# Mutating an antibody against a PASTA domain-containing protein

The starting design was an antibody Fv, with heavy (HC) and light (LC) variable domains, directed at a PASTA domain-containing protein from Actinomycetes. All structures and binding effects described here were computed, and none was measured in a laboratory.

Target sequence: MTPSSSSSSSSASEPAGSVVDQAKADLTKRLGVDAAEVSVVSSEEVTWPDGSLGCPEPGMRYTQALVPGNRTVLEAGGKQYSYHSGGHRAPFLCEQPQPPSR

Starting design, numbered sequentially along each chain: VH: QVQLLESGGKLVKPGGSLRLSCAASGFTFSSYDMIWIRQAPGKGLEWISYITKDGSRTIYADSLMGRFTISRDNAKNSLYLQMNSLRTEDTAVYYCARETTVTLTDDITIAAITHWGQGTLVTVSS VL: DIVMTQSPLSLPVTPGEPASISCRSSQSLLDPVGINMLEWYLQKPGQSPQLLIYLASNRYSGVPDRFSGSGSGTDFTLKISRVEAEDAGVYYCMQLFKFPLTFGGGTKVEIK

In silico complex, binder last:
Amino acid sequence: MTPSSSSSSSSASEPAGSVVDQAKADLTKRLGVDAAEVSVVSSEEVTWPDGSLGCPEPGMRYTQALVPGNRTVLEAGGKQYSYHSGGHRAPFLCEQPQPPSR
Amino acid sequence: QVQLLESGGKLVKPGGSLRLSCAASGFTFSSYDMIWIRQAPGKGLEWISYITKDGSRTIYADSLMGRFTISRDNAKNSLYLQMNSLRTEDTAVYYCARETTVTLTDDITIAAITHWGQGTLVTVSS
Amino acid sequence: DIVMTQSPLSLPVTPGEPASISCRSSQSLLDPVGINMLEWYLQKPGQSPQLLIYLASNRYSGVPDRFSGSGSGTDFTLKISRVEAEDAGVYYCMQLFKFPLTFGGGTKVEIK
Repeated sequence: MTPSSSSSSSSASEPAGSVVDQAKADLTKRLGVDAAEVSVVSSEEVTWPDGSLGCPEPGMRYTQALVPGNRTVLEAGGKQYSYHSGGHRAPFLCEQPQPPSR
Repeated sequence: QVQLLESGGKLVKPGGSLRLSCAASGFTFSSYDMIWIRQAPGKGLEWISYITKDGSRTIYADSLMGRFTISRDNAKNSLYLQMNSLRTEDTAVYYCARETTVTLTDDITIAAITHWGQGTLVTVSS
Repeated sequence: DIVMTQSPLSLPVTPGEPASISCRSSQSLLDPVGINMLEWYLQKPGQSPQLLIYLASNRYSGVPDRFSGSGSGTDFTLKISRVEAEDAGVYYCMQLFKFPLTFGGGTKVEIK
């Protein structure tokens, strides 16, 4: 149990980084697992067809605009998790993802 | 000129039923989503129901407890609100309203509520 | 549900003076492209509501330029730079971010 583990935690204490880092941080907190248990399946820049960022929810209203963003797929415990971002919206977990337009 | 004219409001007893109509003119009615909003005497505005332009989707305020049904007849340029099991709390002026796609820039659009009817008064009293 | 809170409830104003009305939402109305899904309405005595401002800051057609909207996220303001007698009535904010659509409680502007 050395302070060297605190040096690895210094990466977690840096200012908000890439969308991948933010998605991993959210997923590790959400699942209560270590970062080593979360792997990145993919991360791609996408264009979303509207303000739902590929994650439309019942009852929500969306602007009709193409939104540049990111789709990051993580894996933990044999399950995949889709994280979406774009415009002013930081990465969030999307429970029922829809495909980007391009 | 866009016109929305509600009708059918009257005095009814609690437990009764009533059907409101909204006659639309001056625009292509079948191209617009429509909304009912009510205002109890001396009170604020309350959204109550929404219907898509083709009638395929309807949404209701939870406070209605399933007692009201929104519908439309695009061939007659008419919007309807069927109200059942009326309560004294349903006493209000009922407005129909049109949602219009507004454009901020060439690439960005969103719905806005741009046109309201003049309202029809429903009074529920014994 | 998104709760919309207006203040003040009543606003007596001397003609020619400015007026300011606050509207707060219980959650952000800002979408990813920077659009705030908030509208302002005026209901003059005995009339149905009329749209003044859409998307928080855009004056609807025919609305005088003394009306302006501002704010973002959860905090919004309607300003009247120089109140006229015809501006009397109840002002409502309303969010179109998600169903159920919800209105503020209203602000009654009275000319004194």

The antibody sat mainly on the target stretch from G59 to A65. In CDR-H3, HC E99 formed a salt bridge with target R61, HC I108 rested against target A65, and HC T109 made a backbone hydrogen bond with target Q64.

In CDR-L1, LC D31 hydrogen-bonded to target T63, with LC V33 and M37 packed nearby. LC P32 lay against target G51, L53 and R89 and bonded to the backbone of H88. In CDR-L3, LC F97, K98 and F99 covered target G59 to R61.

Each candidate was made from the best design so far, the incumbent, and compared with it.

## HC I108T, LC F97M and LC L101E

Together, HC I108T, LC F97M and LC L101E were predicted to leave binding about the same. HC T108 still touched target A65, and LC M97 kept its contacts with target M60 and R61. LC E101 gained a salt bridge to R61, while LC V33 shifted from target T63 to V67 and LC F99 lost its packing on target G59. Gains and losses may have cancelled, and the starting design remained the incumbent.

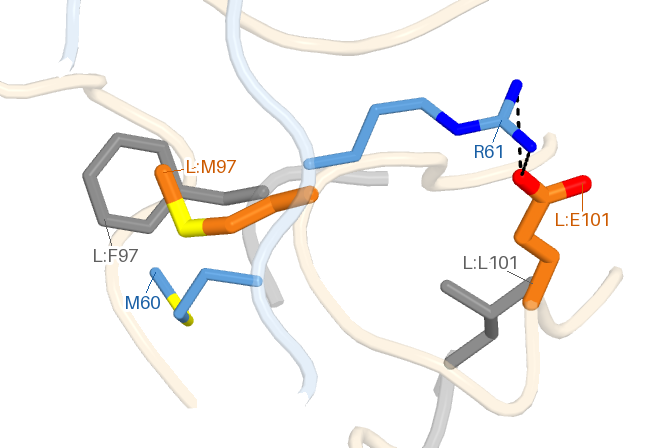
LC F97M and L101E beside target M60 and R61, with old side chains gray, new ones orange and target residues blue. Each close-up shows one of several predicted models, with close polar atoms joined by dashes; the discussion ignores those that don't recur across predictions.

## LC G34Y

LC G34Y was expected to be neither a stronger nor a weaker binder. In CDR-L1, tyrosine packed against target H88, which glycine had only grazed, and LC V33 reached target V67. The extra contact brought no evident benefit and was not kept.

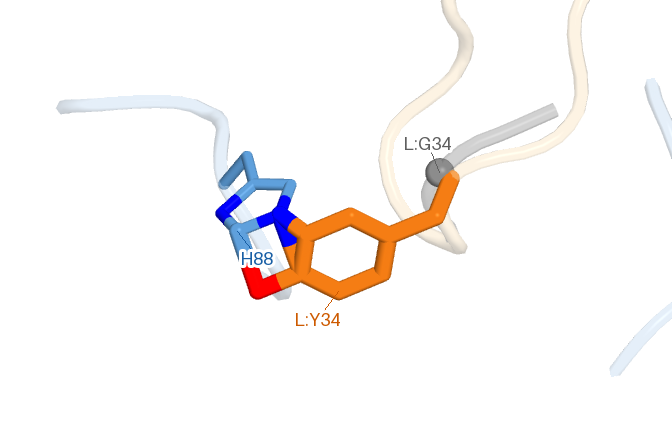
LC G34Y next to target H88.

## HC I110N

HC I110N was predicted to improve binding. The CDR-H3 isoleucine had only brushed target Y62 and T63, whereas asparagine hydrogen-bonded to T63. An amide probably suited this polar threonine better than a hydrocarbon did. LC V33 also gained contact with target A65, and LC P32 left target G51. This candidate became the incumbent.

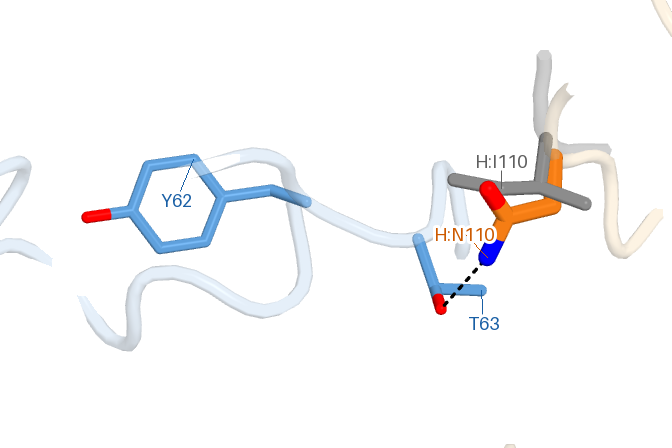
HC I110N with target Y62 and T63.

## LC F97L

With LC F97L, predicted binding hardly changed. Leucine preserved the packing on target M60 and the backbone bond to R61, although LC M37 lost touch with target Y62. An aromatic ring seemed unnecessary here, but the incumbent stood.

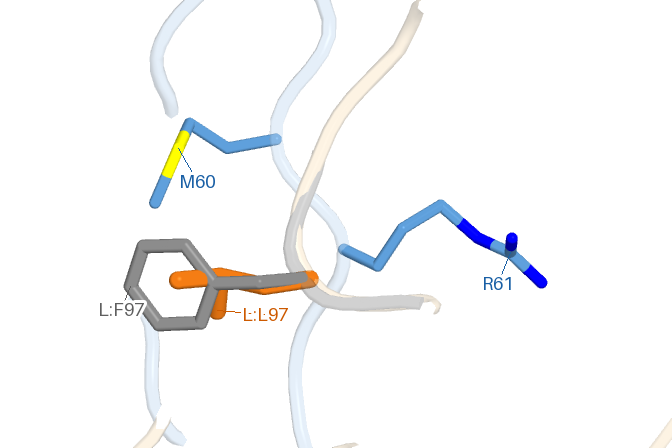
LC F97L beside target M60 and R61.

## HC Y50F

HC Y50F was predicted neither to stabilize nor to destabilize the complex. Removing this CDR-H2 hydroxyl ended a marginal contact with target R61 that apparently mattered little. The mutation was not retained.

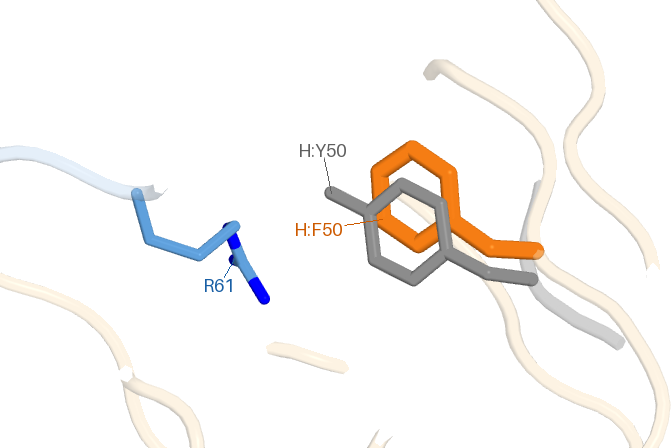
HC Y50F near target R61.

## HC I108T, LC I35R and LC F97L

Combining HC I108T, LC I35R and LC F97L was predicted to impair binding severely. No reliable pose emerged, so new contacts could not be read. The other mutations had appeared in earlier candidates without net harm, which casts suspicion on LC I35R. It put a long, charged side chain where isoleucine had packed on target T63, though it was never tested alone. The candidate was discarded.

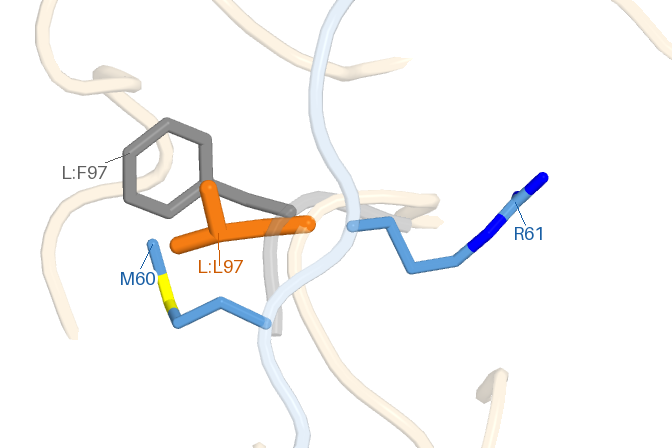
LC F97L with target M60 and R61.

## HC R57Y

For HC R57Y, no appreciable change in binding was predicted. Arginine and tyrosine alike only skimmed target G59, suggesting that this CDR-H2 position was peripheral. The incumbent kept its arginine.

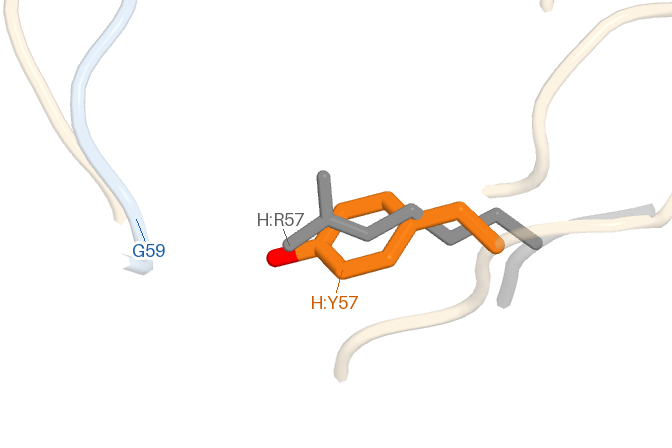
HC R57Y near target G59.

## HC E99I, HC N110Q and LC I35T

The candidate carrying HC E99I, HC N110Q and LC I35T was expected to be a far weaker binder and was dropped. Its placement on the target was uncertain. Isoleucine could not replace the salt bridge to target R61, glutamine lengthened the amide that had bonded to target T63, and threonine shrank a side chain packed on T63. Any of these could have contributed.

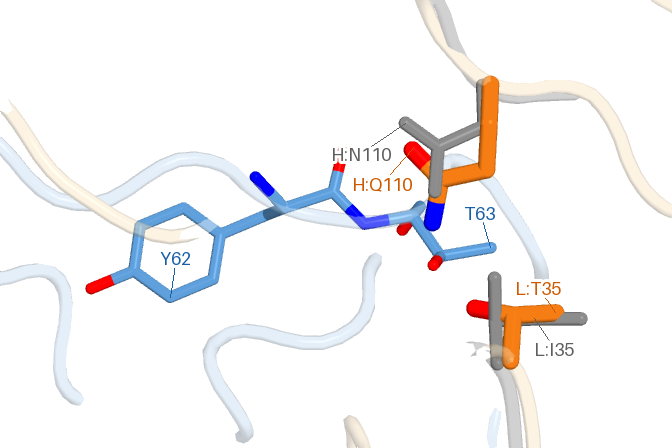
HC N110Q and LC I35T, laid onto the incumbent's pose, with target Y62 and T63.

## HC Y50T

HC Y50T left predicted binding essentially unchanged. Like phenylalanine, threonine made no lasting target contact, although LC L96 gained a backbone hydrogen bond to target R61. The tyrosine again looked dispensable, but it stayed.

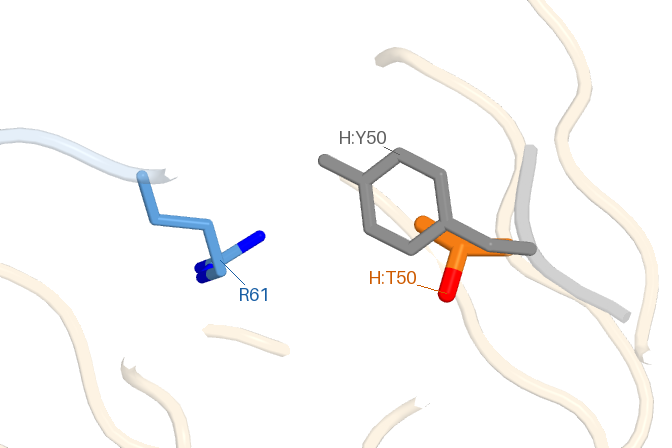
HC Y50T near target R61.

## LC P32A

With LC P32A, the antibody was predicted to bind more tightly. Alanine retained the packing on target L53 and the backbone bond with H88 while giving up contact with R89. The contacts do not explain the gain; perhaps removing the proline ring let CDR-L1 settle more comfortably. This became the incumbent.

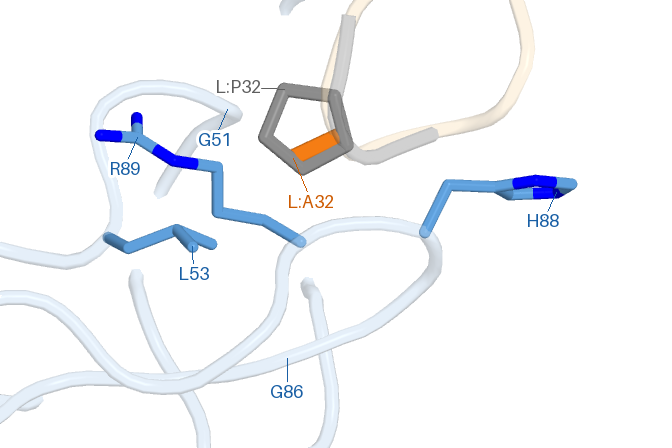
LC P32A among target G51, L53, G86, H88 and R89.

## LC Y60F

LC Y60F had no clear effect on predicted binding. Neither side chain at this CDR-L2 position made sustained contact with the target, and the mutation was set aside.

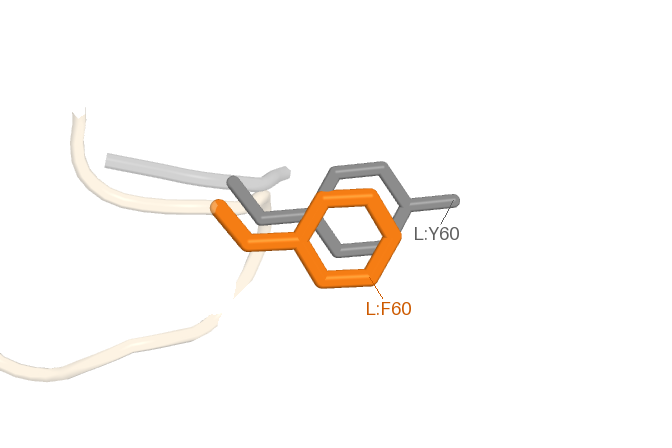
LC Y60F, with no target residue close enough to be drawn.

## HC I108Y, LC G34T and LC F97I

HC I108Y, LC G34T and LC F97I were jointly predicted to destabilize the complex. HC Y108 reached target T63 as well as A65, LC T34 packed on target H88, and LC I97 held the existing contacts. However, LC V33, I35 and M37 lost their packing on target A65, T63 and R61, respectively. The added bulk may have displaced CDR-L1, though no single mutation could be blamed. The incumbent remained.

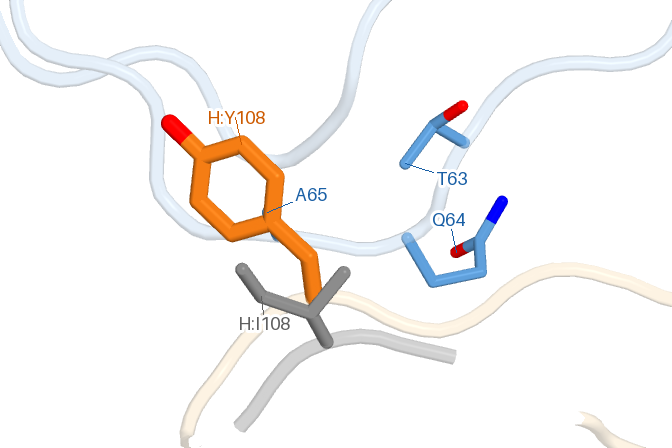
HC I108Y beside target T63, Q64 and A65.

## HC I113T, LC M37P and LC F97L

The combination of HC I113T, LC M37P and LC F97L was predicted to stabilize the complex. HC 113 had no stable target contact before or after, and LC L97 preserved the contacts with target M60 and R61. LC P37 gave up methionine's packing on target R61 and Y62, and LC I35 left target T63.

These contacts do not account for the improvement. LC F97L had been neutral alone, so altered loop shape from the other mutations is a possible, untested explanation. All three were carried into the new incumbent.

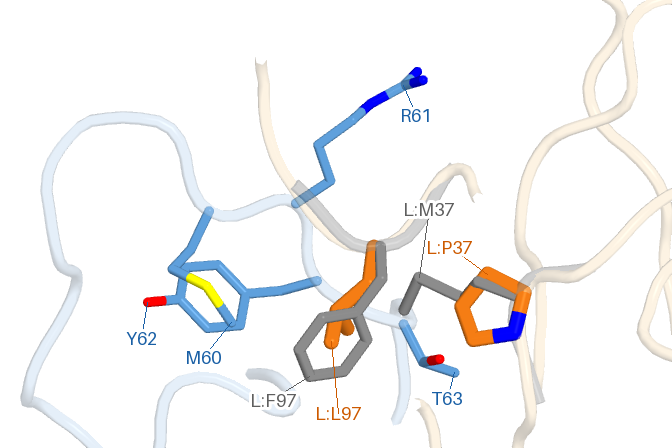
LC F97L and M37P with target M60, R61, Y62 and T63.

## HC E99P

On its own, HC E99P was predicted to impair binding greatly. The salt bridge to target R61 disappeared, as did the contacts of HC I108, T109 and N110 with target A65, Q64 and T63. HC T100 and V102 made new contacts instead, suggesting that CDR-H3 had rearranged. Proline both removes the charge and constrains the backbone, and either could have mattered. Glutamate was retained.

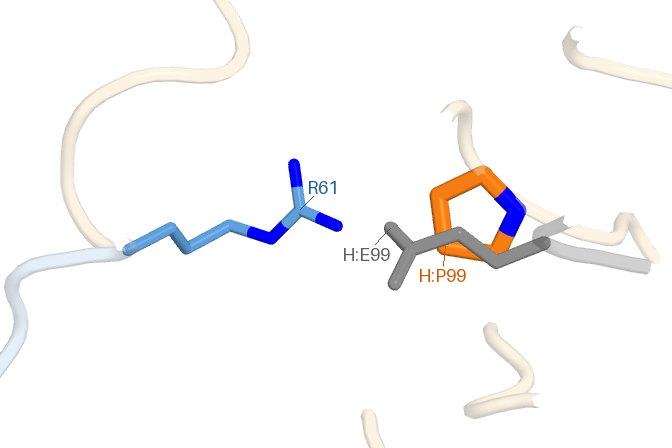
HC E99P beside target R61.

## LC A32K, LC L97W and LC L101Q

With LC A32K, L97W and L101Q, the antibody was predicted to bind much more weakly. LC K32 packed on target L53 and F92 but lost the backbone bond to H88, and LC V33 left target A65. LC W97 kept leucine's contacts, while LC Q101 remained at the fringe of target R61. A long lysine disturbing CDR-L1 is a plausible cause, though it was not isolated. None was kept.

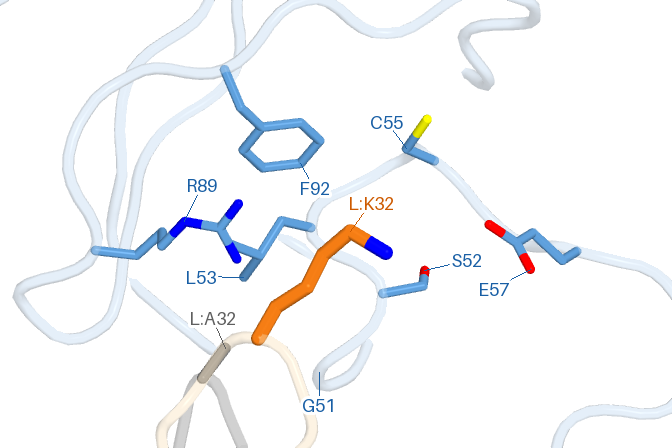
LC A32K among target G51, S52, L53, C55, E57, R89 and F92.

## HC T52N

Predicted binding was much the same after HC T52N. This CDR-H2 exchange of small polar residues lay outside the stable interface, and the incumbent was unchanged.

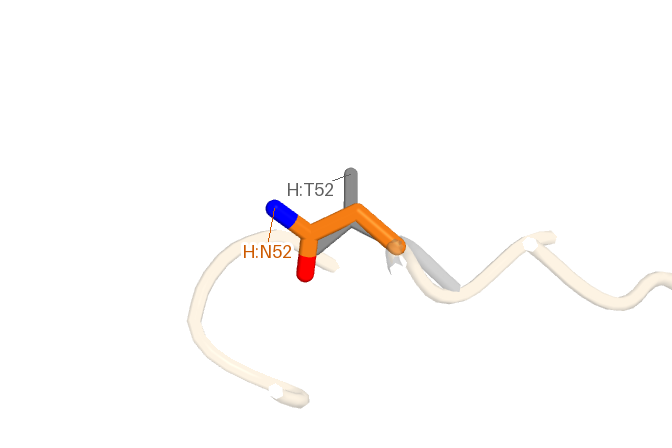
HC T52N, with no target residue near enough to be drawn.

## LC D31Y

LC D31Y was expected to be a much weaker binder. Aspartate had hydrogen-bonded to target T63, and with tyrosine no dependable pose was found. The large ring probably could not reproduce that short polar contact and may have crowded the site. Aspartate stayed.

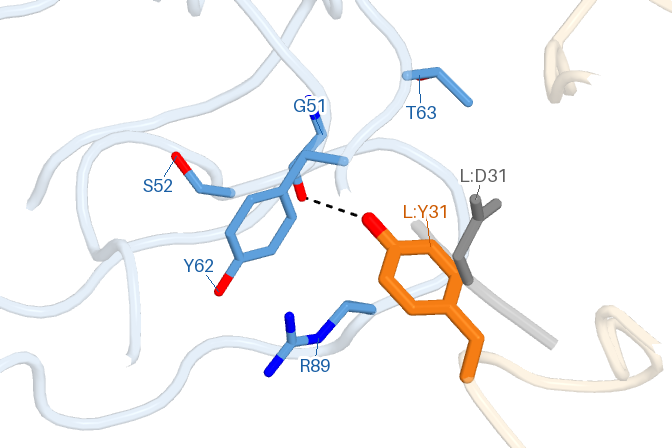
LC D31Y with target G51, S52, Y62, T63 and R89.

## LC F99Y

LC F99Y was predicted to bind about as tightly as the incumbent. Tyrosine kept the backbone bond to target G59 and the packing on G59 and R61. It added a hydrogen bond to R61, as did the backbone of LC L96. Such bonds may merely replace bonds to water, and the mutation was not adopted.

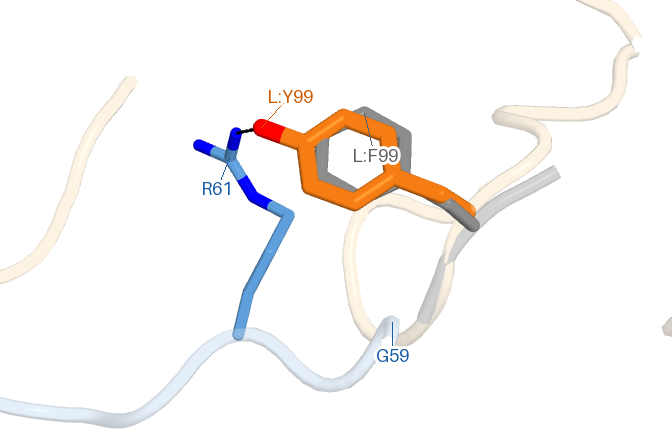
LC F99Y beside target G59 and R61.

## The resulting design and what the target wants

The best design carried HC I110N and I113T with LC P32A, M37P and F97L. It had a confidently modelled interface and was predicted to bind far more tightly than the starting design.

Final design: VH: QVQLLESGGKLVKPGGSLRLSCAASGFTFSSYDMIWIRQAPGKGLEWISYITKDGSRTIYADSLMGRFTISRDNAKNSLYLQMNSLRTEDTAVYYCARETTVTLTDDITNAATTHWGQGTLVTVSS VL: DIVMTQSPLSLPVTPGEPASISCRSSQSLLDAVGINPLEWYLQKPGQSPQLLIYLASNRYSGVPDRFSGSGSGTDFTLKISRVEAEDAGVYYCMQLLKFPLTFGGGTKVEIK

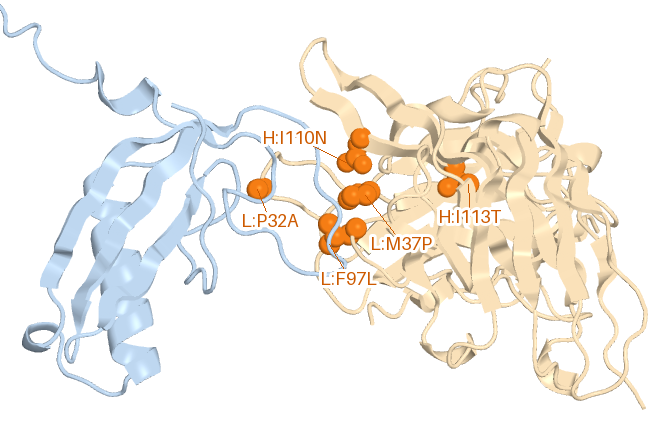
The whole final complex, with the target pale blue, the binder pale orange and side chains that differ from the start as orange spheres.

The predictions favored an acidic HC E99 facing target R61, and short polar side chains, LC D31 and HC N110, bonding to target T63. At LC 32 they favored a small alanine that packed on target L53 and preserved the backbone bond to H88.

Around these anchors, the modelled interface used aliphatic HC I108 and LC V33 against target A65, leucine or a similar hydrophobic residue at LC 97 against target M60, and an aromatic ring at LC 99 over target G59 and R61. Backbone bonds from HC T109, LC L97 and LC F99 ran along the same target stretch. LC P37 and HC T113 were favored only as part of a combination.

The predictions argued against proline at HC 99 and tyrosine at LC 31, and less directly against long, positively charged residues at LC 32 or 35. The changes tried in CDR-H2 and CDR-L2 offered no predicted gain, and extra contacts alone did not reliably improve predicted binding.